# Mutating a minibinder against a HEPN domain-containing protein

An exposed methionine sat in the binding site on the target, a HEPN domain-containing protein from Chloroflexota, on a helix that also presented a valine and three arginines. A 79-residue minibinder met this surface with its first two helices.

Target sequence: MNSRHTWQQEYQSEIEHAELARLNGNAGMARVCARRAAGIVIGEYLARHGYSKLTHSAYDRIALFNRLPEVDQGLKIIAQHFLLKVNKNHEFAQDLDLIKDAQILKKTLLTNEN

Starting binder: SFEQIELIFKYARDSLDEDPDQGIRTGEKIVEEGVKQFESDDSLSPEERKALEDKKAEFKKLLKEKKEEREREKEEEEQ

A model of the two together, with the target as the first chain:
């Protein structure tokens, strides 16, 4: 089954929901949607690189991605943004940056044809 | 709109299950910000306002159940 078009539709939907949530002032929803978008991208990347038992959890996919020795450190730093705990000490992650972070991951990880 | 109300509560419910550490806090924030948005919107129909109140009540019940579940888990770990 070719899932490339399906992931693109799901990714775009999450980005659009994230952008709408940001426009409407719902930072929590924008953050969750952006994390799901990143999970979709990373999931597709991992599938292309032979990982066959992926969970559906965006959190778990991103955590696995960050443990891979072959992944560029700059991309791991970006991906780590989605794993940061929020409100532990009244800190809010850069929720608006998370949409950009997901877009950077997509552009960097999935624009090369392999 | 009905669609926007449903979307907000869908993501809030999903967050309760997706993140064991932050899911409750995240879901609470999603609803808090979404309700603030909708309650400040003078253009909501009476039907949309009722849907909003129904969804708020449904989420409050689910949230209480999740918080009690987390408290029971903490007590079991201490024993």
């Amino acid at each position: 089954m070719n899932s490339r078009h399906t992931w693109q539709q799901e990714y775009q939907s999450e980005i659009e929901h994230a952008e709408l949530a940001r426009l409407n002032g719902n930072a929590g929803m924008a953050r969750v949607c952006a994390r799901r978008a990143a999970g979709i991208v990373i999931g597709e990347y991992l599938a292309r690189h032979g990982y066959s038992k992926l969970t559906h959890s965006a959190y778990d996919r991103i955590a696995l991605f960050n443990r891979l020795p072959e992944v560029d450190q700059g991309l791991k730093i970006i991906a780590q943004h989605f794993l940061l705990k929020v409100n532990k000490n009244h800190e809010f992650a850069q929720d608006l940056d998370l949409i950009k972070d997901a877009q950077i991951l997509k552009k960097t990880l999935l624009t090369n044809e392999n | 709109s009905f669609e926007q109300i449903e979307l907000i509560f869908k993501y809030a419910r999903d967050s309760l299950d997706e993140d064991p550490d932050q899911g409750i806090r995240t879901g609470e924030k999603i609803v808090e910000e979404g309700v603030k948005q909708f309650e400040s919107d003078d253009s909501l129909s009476p039907e949309e306002r009722k849907a909003l109140e129904d969804k708020k009540a449904e989420f409050k019940k689910l949230l209480k159940e999740k918080k009690e579940e987390r408290e029971r888990e903490k007590e079991e770990e201490e024993q």

All structures and outcomes here came from computational predictions of the complex and its interface, not from measurements. Each mutant was built on and compared with the template, meaning the best design up to that point. Mutations were always in the binder.

1. In our computational screen, Asp14Asn with Gln22Arg was predicted to weaken binding greatly. In the template, Asp14 formed a salt bridge with target Arg36, while Gln22 lay against target Lys85 and hydrogen-bonded to the backbone of Val86. The mutant could not be placed reliably, but removing an acid and adding a base plausibly suited this positively charged surface poorly.

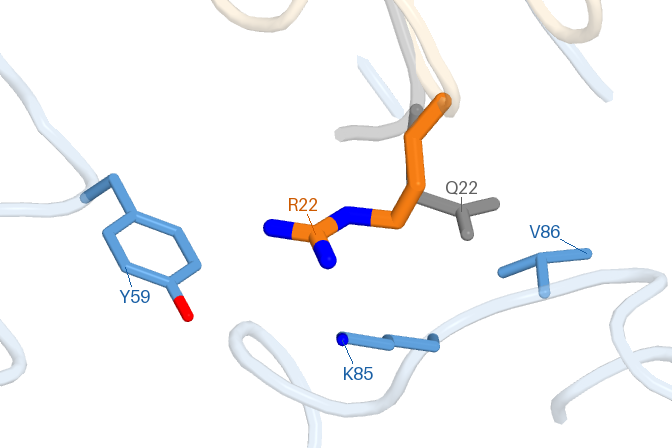
Gln22Arg overlaid on the template's pose near target Tyr59, Lys85 and Val86, with the old side chain gray, the new one orange and target residues blue. Each close-up shows one of several predicted models, with close polar atoms joined by dashes; some don't hold up in repeat predictions, and the text doesn't count them.

2. The binder with Gly34Tyr and Gln37Tyr was a far weaker predicted hit than the template. On helix 2, Gly34 had only grazed target Asn26, and Gln37 had rested on target Asn24. Two aromatic rings may have been too bulky there, although no dependable complex emerged to show it.

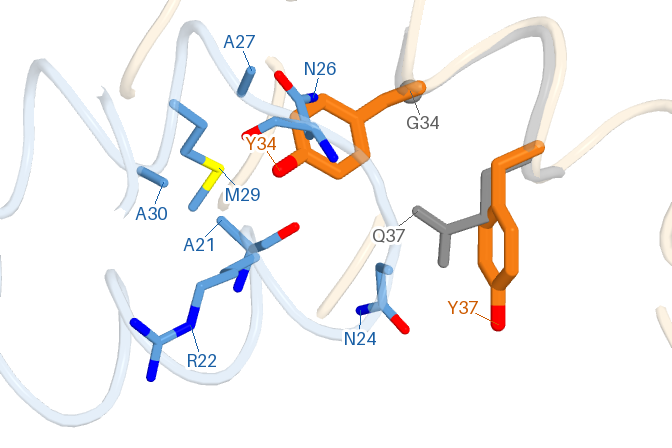
Gly34Tyr and Gln37Tyr overlaid on the template's pose near target Asn24, Asn26 and Met29.

3. When Tyr11Met and Lys29Arg were introduced, the modelled complex was much weaker, and its geometry was uncertain. Tyr11, on helix 1, had hydrogen-bonded to target Glu14 and His17 while nestling against Met29, Val32, Cys33 and Arg36. Lys29 had hardly reached target Asn26. Methionine offers neither a ring nor a hydroxyl, so losing the tyrosine seemed the likelier cause.

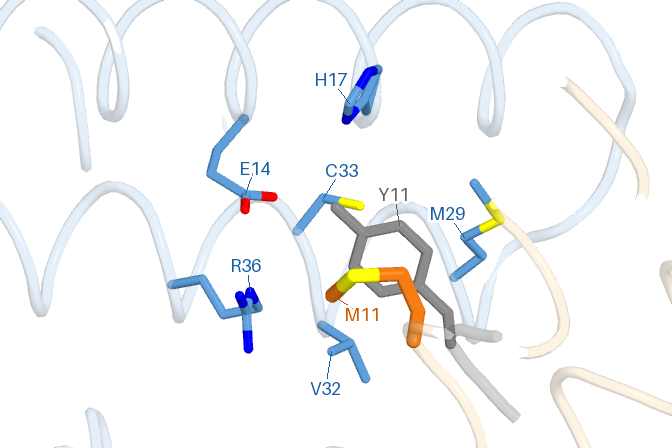
Tyr11Met among target Glu14, His17, Met29, Val32, Cys33 and Arg36.

4. The combination of Tyr11His, Ile30Met and Glu33Asn was predicted to weaken binding sharply. It altered the well-embedded Tyr11 along with Ile30, which had covered target Gly28 and Met29, and Glu33, which had leaned on target Asn26. Packing may have suffered on both helices, but without a trustworthy model the effects could not be traced.

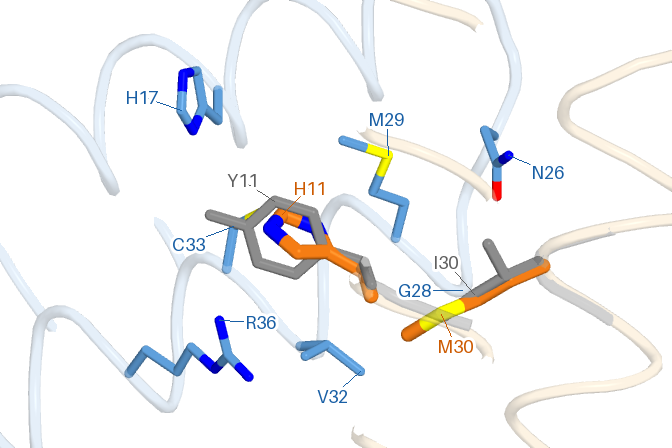
Tyr11His and Ile30Met overlaid on the template's pose near target His17, Gly28, Met29 and Val32.

5. The mutant carrying Ile8Phe and Lys29Gln was computed to be a far weaker hit, with no well-defined binding mode. Ile8 had touched target Met29, where a rigid phenyl ring might not have fitted. Lys29 had made too little contact to explain the loss.

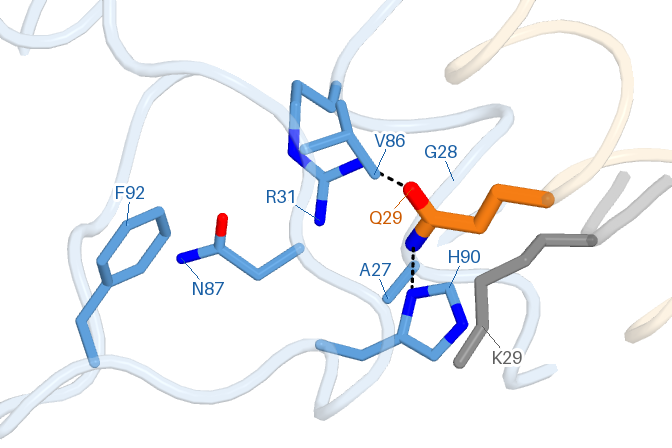
Lys29Gln near target Gly28, Arg31, His90 and Phe92.

6. With Asp14Tyr, Thr26Asp and Lys29Leu introduced, the predicted complex was tighter. Position 14 gave up its salt bridge and laid a ring against target Val32 and Arg36. Thr26 had merely brushed target Val32, whereas Asp26 paired with Arg31, and Leu29 settled on target Gly28. Elsewhere, binder Glu18 traded its bridge to target Arg36 for contacts with Tyr59, binder Ile8 left target Met29, and binder Asp21 lost its bridge to target Lys85. The new packing and charge pairing apparently outweighed these losses, though no single mutation could be credited. This mutant became the template.

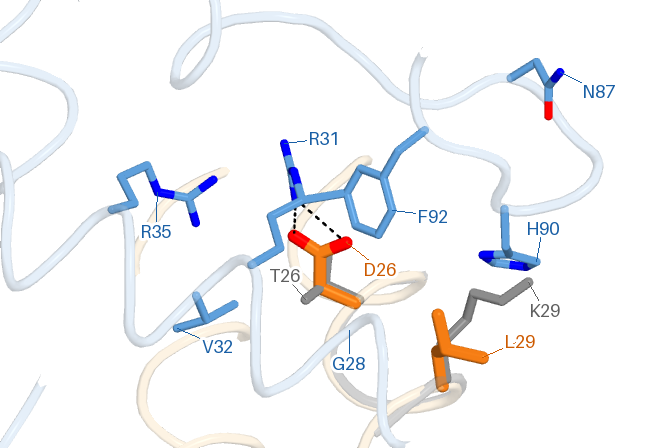
Thr26Asp and Lys29Leu near target Gly28, Arg31, Val32 and Arg35.

7. In the screen, Leu7Phe, Glu18Ala and Arg25Gln together were predicted to weaken binding severely. In the template, Leu7 touched target His17 and Arg25 touched target His90, while Glu18 bridged to target Arg35 and hydrogen-bonded to the backbone of Tyr59. Alanine could make neither polar contact, and phenylalanine may have crowded the site at position 7. The mutant's own contacts were unresolved.

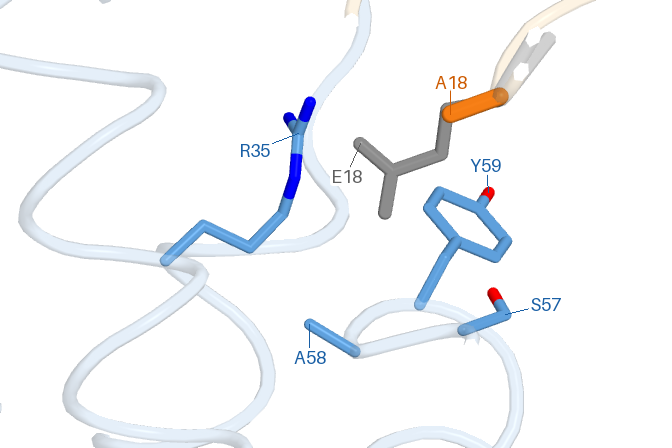
Glu18Ala overlaid on the template's pose near target Arg35, Ser57, Ala58 and Tyr59.

8. The binder with Ser15Gln and Glu18Ile was a much weaker predicted hit and found no convincing position on the target. The small Ser15 had sat just within reach of target Val32, perhaps with little room for glutamine. Isoleucine at 18 would have presented a hydrocarbon to target Arg35 and the backbone of Tyr59, both polar partners.

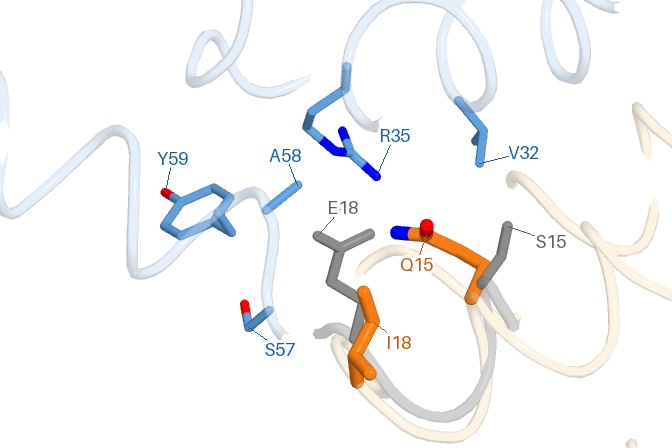
Glu18Ile and Ser15Gln overlaid on the template's pose near target Val32, Arg35 and Tyr59.

9. When Gln22Lys, Arg25His and Ile30Ser were introduced, the modelled complex was weaker. Position 22 moved from target Val86 to Tyr59 and Leu83, and position 25 from target His90 to Lys85 and Val86. Ser30 still met target Gly28 but lost isoleucine's packing against Met29 and Val32, along with its backbone hydrogen bond to Asn26. Binder Tyr11 and Ser15 gained contact with target Val32 as Tyr14 lost it, and binder Glu18 exchanged a hydrogen bond to target Tyr59 for one to Ser57. Poorer cover of the nonpolar patch was one plausible cost.

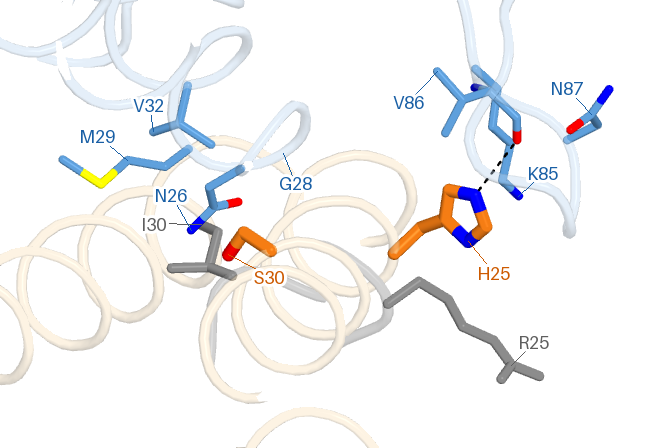
Ile30Ser and Arg25His near target Gly28, Met29, Val32, Lys85 and Val86.

10. Asp26Glu with Glu33Tyr was predicted to weaken binding greatly. Asp26 had paired with target Arg31, and Glu33 had lain against target Asn26. The first mutation kept the charge and the second replaced an acid with a large ring, but no reliable structure showed what either did.

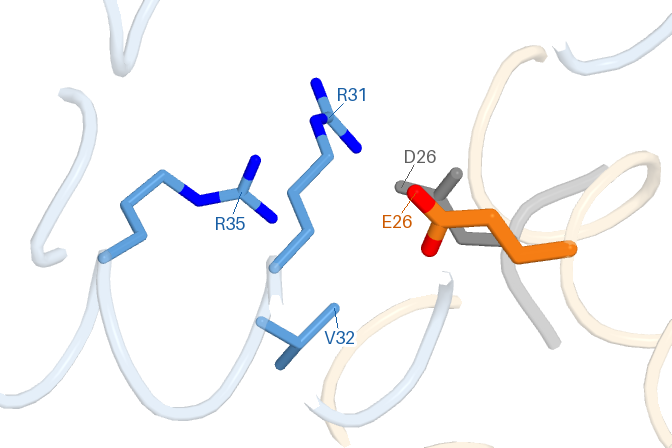
Asp26Glu overlaid on the template's pose near target Arg31, Val32 and Arg35.

11. The binder with Asp19Glu and Asp26Glu was a stronger predicted hit than the template. Longer by one methylene, Glu26 bridged to both target Arg31 and Arg35 and also touched Val86. Loop position 19 made no lasting target contact in either form, so the added reach at 26 probably explained the gain. That also pointed to Glu33Tyr as the liability in the previous mutant. Both new glutamates were carried forward.

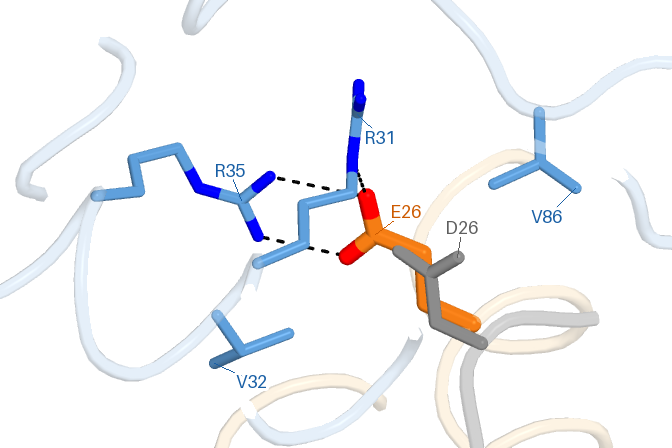
Asp26Glu near target Arg31, Val32, Arg35 and Val86.

12. After Tyr11His, Arg25Lys and Leu29Val were introduced, the computed complex was weaker. His11 kept the hydrogen bond to target Glu14 and the packing against Met29 and Cys33, but lost His17 and Arg36. Lys25 and Val29 both stayed on target His90, although the hydrogen bond from Arg25 to the backbone of target Lys88 disappeared. Histidine seemed too short to span the tyrosine's site, consistent with the earlier replacements at 11.

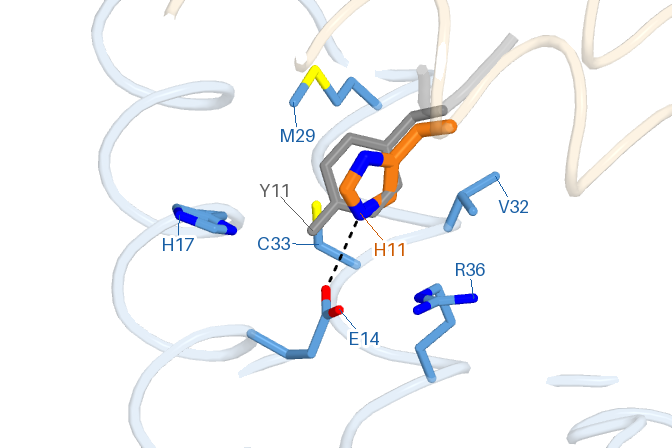
Tyr11His among target Glu14, His17, Met29, Cys33 and Arg36.

13. In the screen, Leu7Ile, Glu18Gly and Gln37Trp were predicted to weaken binding by a wide margin, leaving the binder's placement in doubt. Glycine removed the side chain that had engaged target Arg35, Ala58 and Tyr59, and may have loosened helix 1. A differently branched residue beside target His17, or a bulky indole beside target Asn24, could also have contributed.

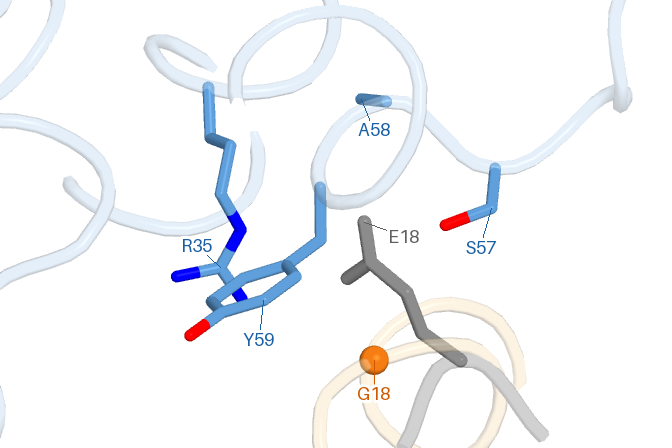
Glu18Gly near target Arg35, Ser57, Ala58 and Tyr59.

14. The mutant carrying Arg25Ile and Glu33Gln was computed to be a stronger hit. Ile25 gave up arginine's contacts with target Lys88 and His90 and tucked against Val86 and Asn87. Gln33 remained on target Asn26 and added hydrogen bonds to the backbone of Ala27 and Gly28. An amide can both donate and accept hydrogen bonds, which may have suited that exposed backbone, while isoleucine removed a positive charge near a lysine-bearing loop. The two effects were not separated, and both mutations entered the template.

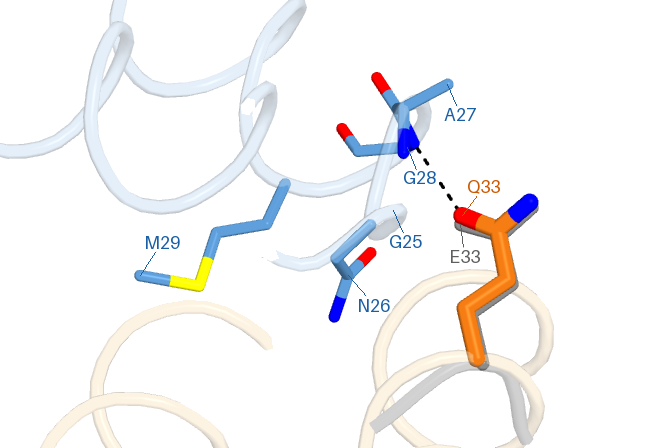
Glu33Gln near target Asn26, Ala27 and Gly28.

15. When Leu7Ala and Glu18Gln were introduced, the predicted complex was weaker. Ala7 no longer reached target His17 and only skimmed Met29. Gln18 hydrogen-bonded to target Ser57 in place of glutamate's contacts with Arg35 and Tyr59. Either the lost packing or the lost charge could have been responsible.

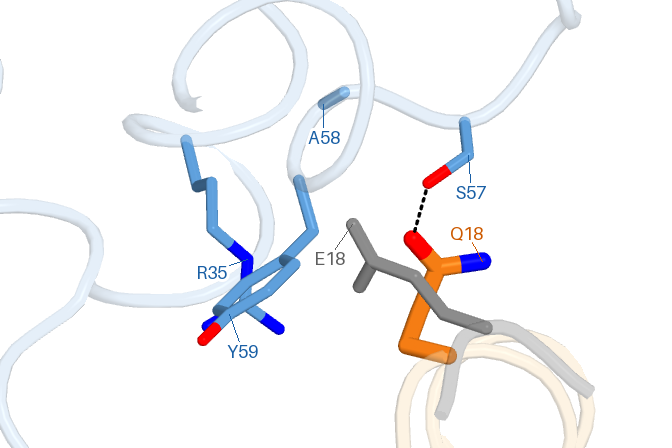
Glu18Gln near target Arg35, Ser57, Ala58 and Tyr59.

16. Glu18Asn with Ile30Val was predicted to leave binding about unchanged, and the template was retained. Asn18 lost target Arg35 and Tyr59 and made only faint contact with Ser57. Val30 kept its backbone hydrogen bond to target Asn26 and its contact with Met29, but fell short of Gly28 and Val32. The contacts did not explain why these losses cost so little. The result suggested that Glu18 was not indispensable, and that Leu7Ala may have mattered more in the previous mutant.

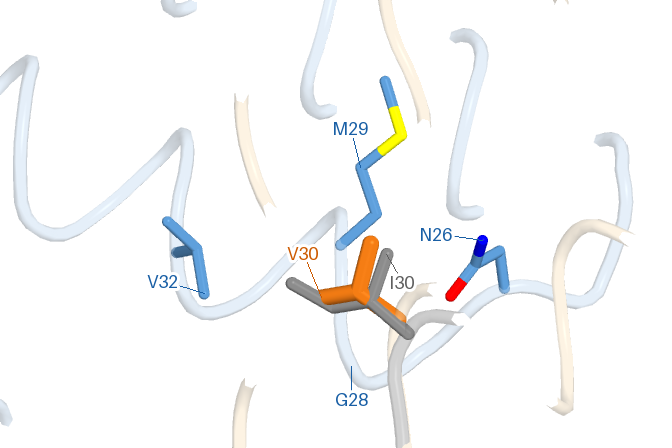
Ile30Val near target Asn26, Gly28, Met29 and Val32.

17. The binder with Gln4Phe and Glu26Leu was a far weaker predicted hit and gave no credible bound arrangement. Gln4 had been peripheral, scarcely meeting target Leu20 and Asn24. Leucine at 26 could not replace the salt bridges to target Arg31 and Arg35, which seemed the more probable cause.

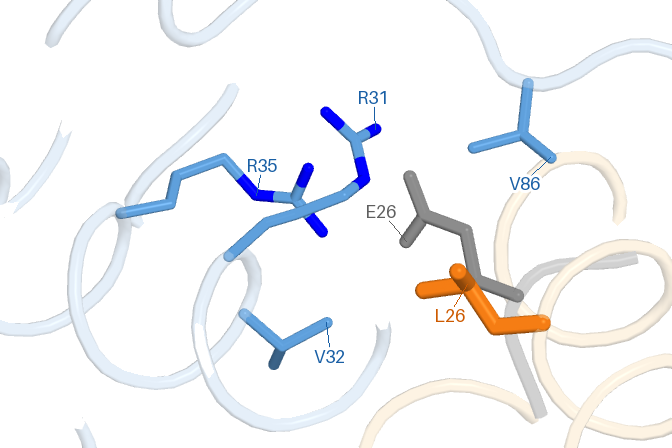
Glu26Leu overlaid on the template's pose near target Arg31, Val32, Arg35 and Val86.

The best design overall was mutant 14, which was predicted to bind far better than the starting binder. It differed from the start by Asp14Tyr, Asp19Glu, Arg25Ile, Thr26Glu, Lys29Leu and Glu33Gln.

Final binder: SFEQIELIFKYARYSLDEEPDQGIIEGELIVEQGVKQFESDDSLSPEERKALEDKKAEFKKLLKEKKEEREREKEEEEQ

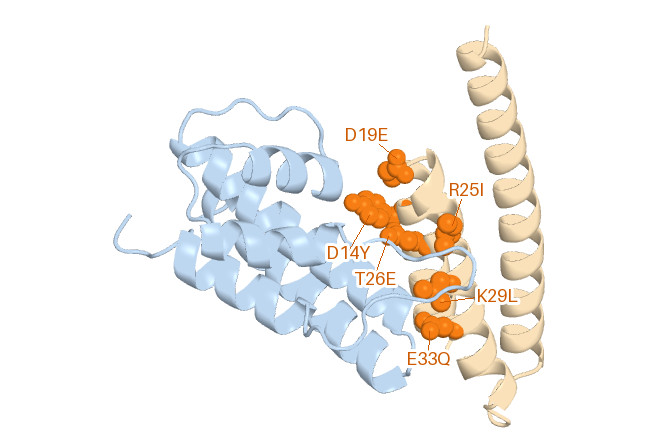
The final complex, with the target pale blue, the binder pale orange and the side chains that differ from the start as orange spheres.

Because every mutant combined mutations, preferences at single positions remained inferences. On binder helix 1, the predictions favored Tyr11, which hydrogen-bonded to target Glu14 and His17 while covering Met29 and Cys33. It was flanked by Leu7 against target His17 and Tyr14 against target Val32 and Arg36. Glutamate at 18 engaged target Arg35 and Tyr59, although asparagine was tolerated alongside Ile30Val.

On helix 2, the predictions favored an acid at 26, preferably glutamate, to reach target Arg31 and Arg35. Around it they favored branched nonpolar side chains: Ile25 on target Val86 and Asn87, Leu29 on target Gly28, His90 and Phe92, and isoleucine or valine at 30 on target Met29. Glutamines at 22 and 33 supplied hydrogen bonds to the target backbone. The changes to avoid, judging from the mutants predicted to bind less well, were replacing Leu7 or Tyr11, removing the acid at 26, and placing a base at 22, serine at 30, glycine or a nonpolar residue at 18, or large aromatic rings at 33, 34 and 37.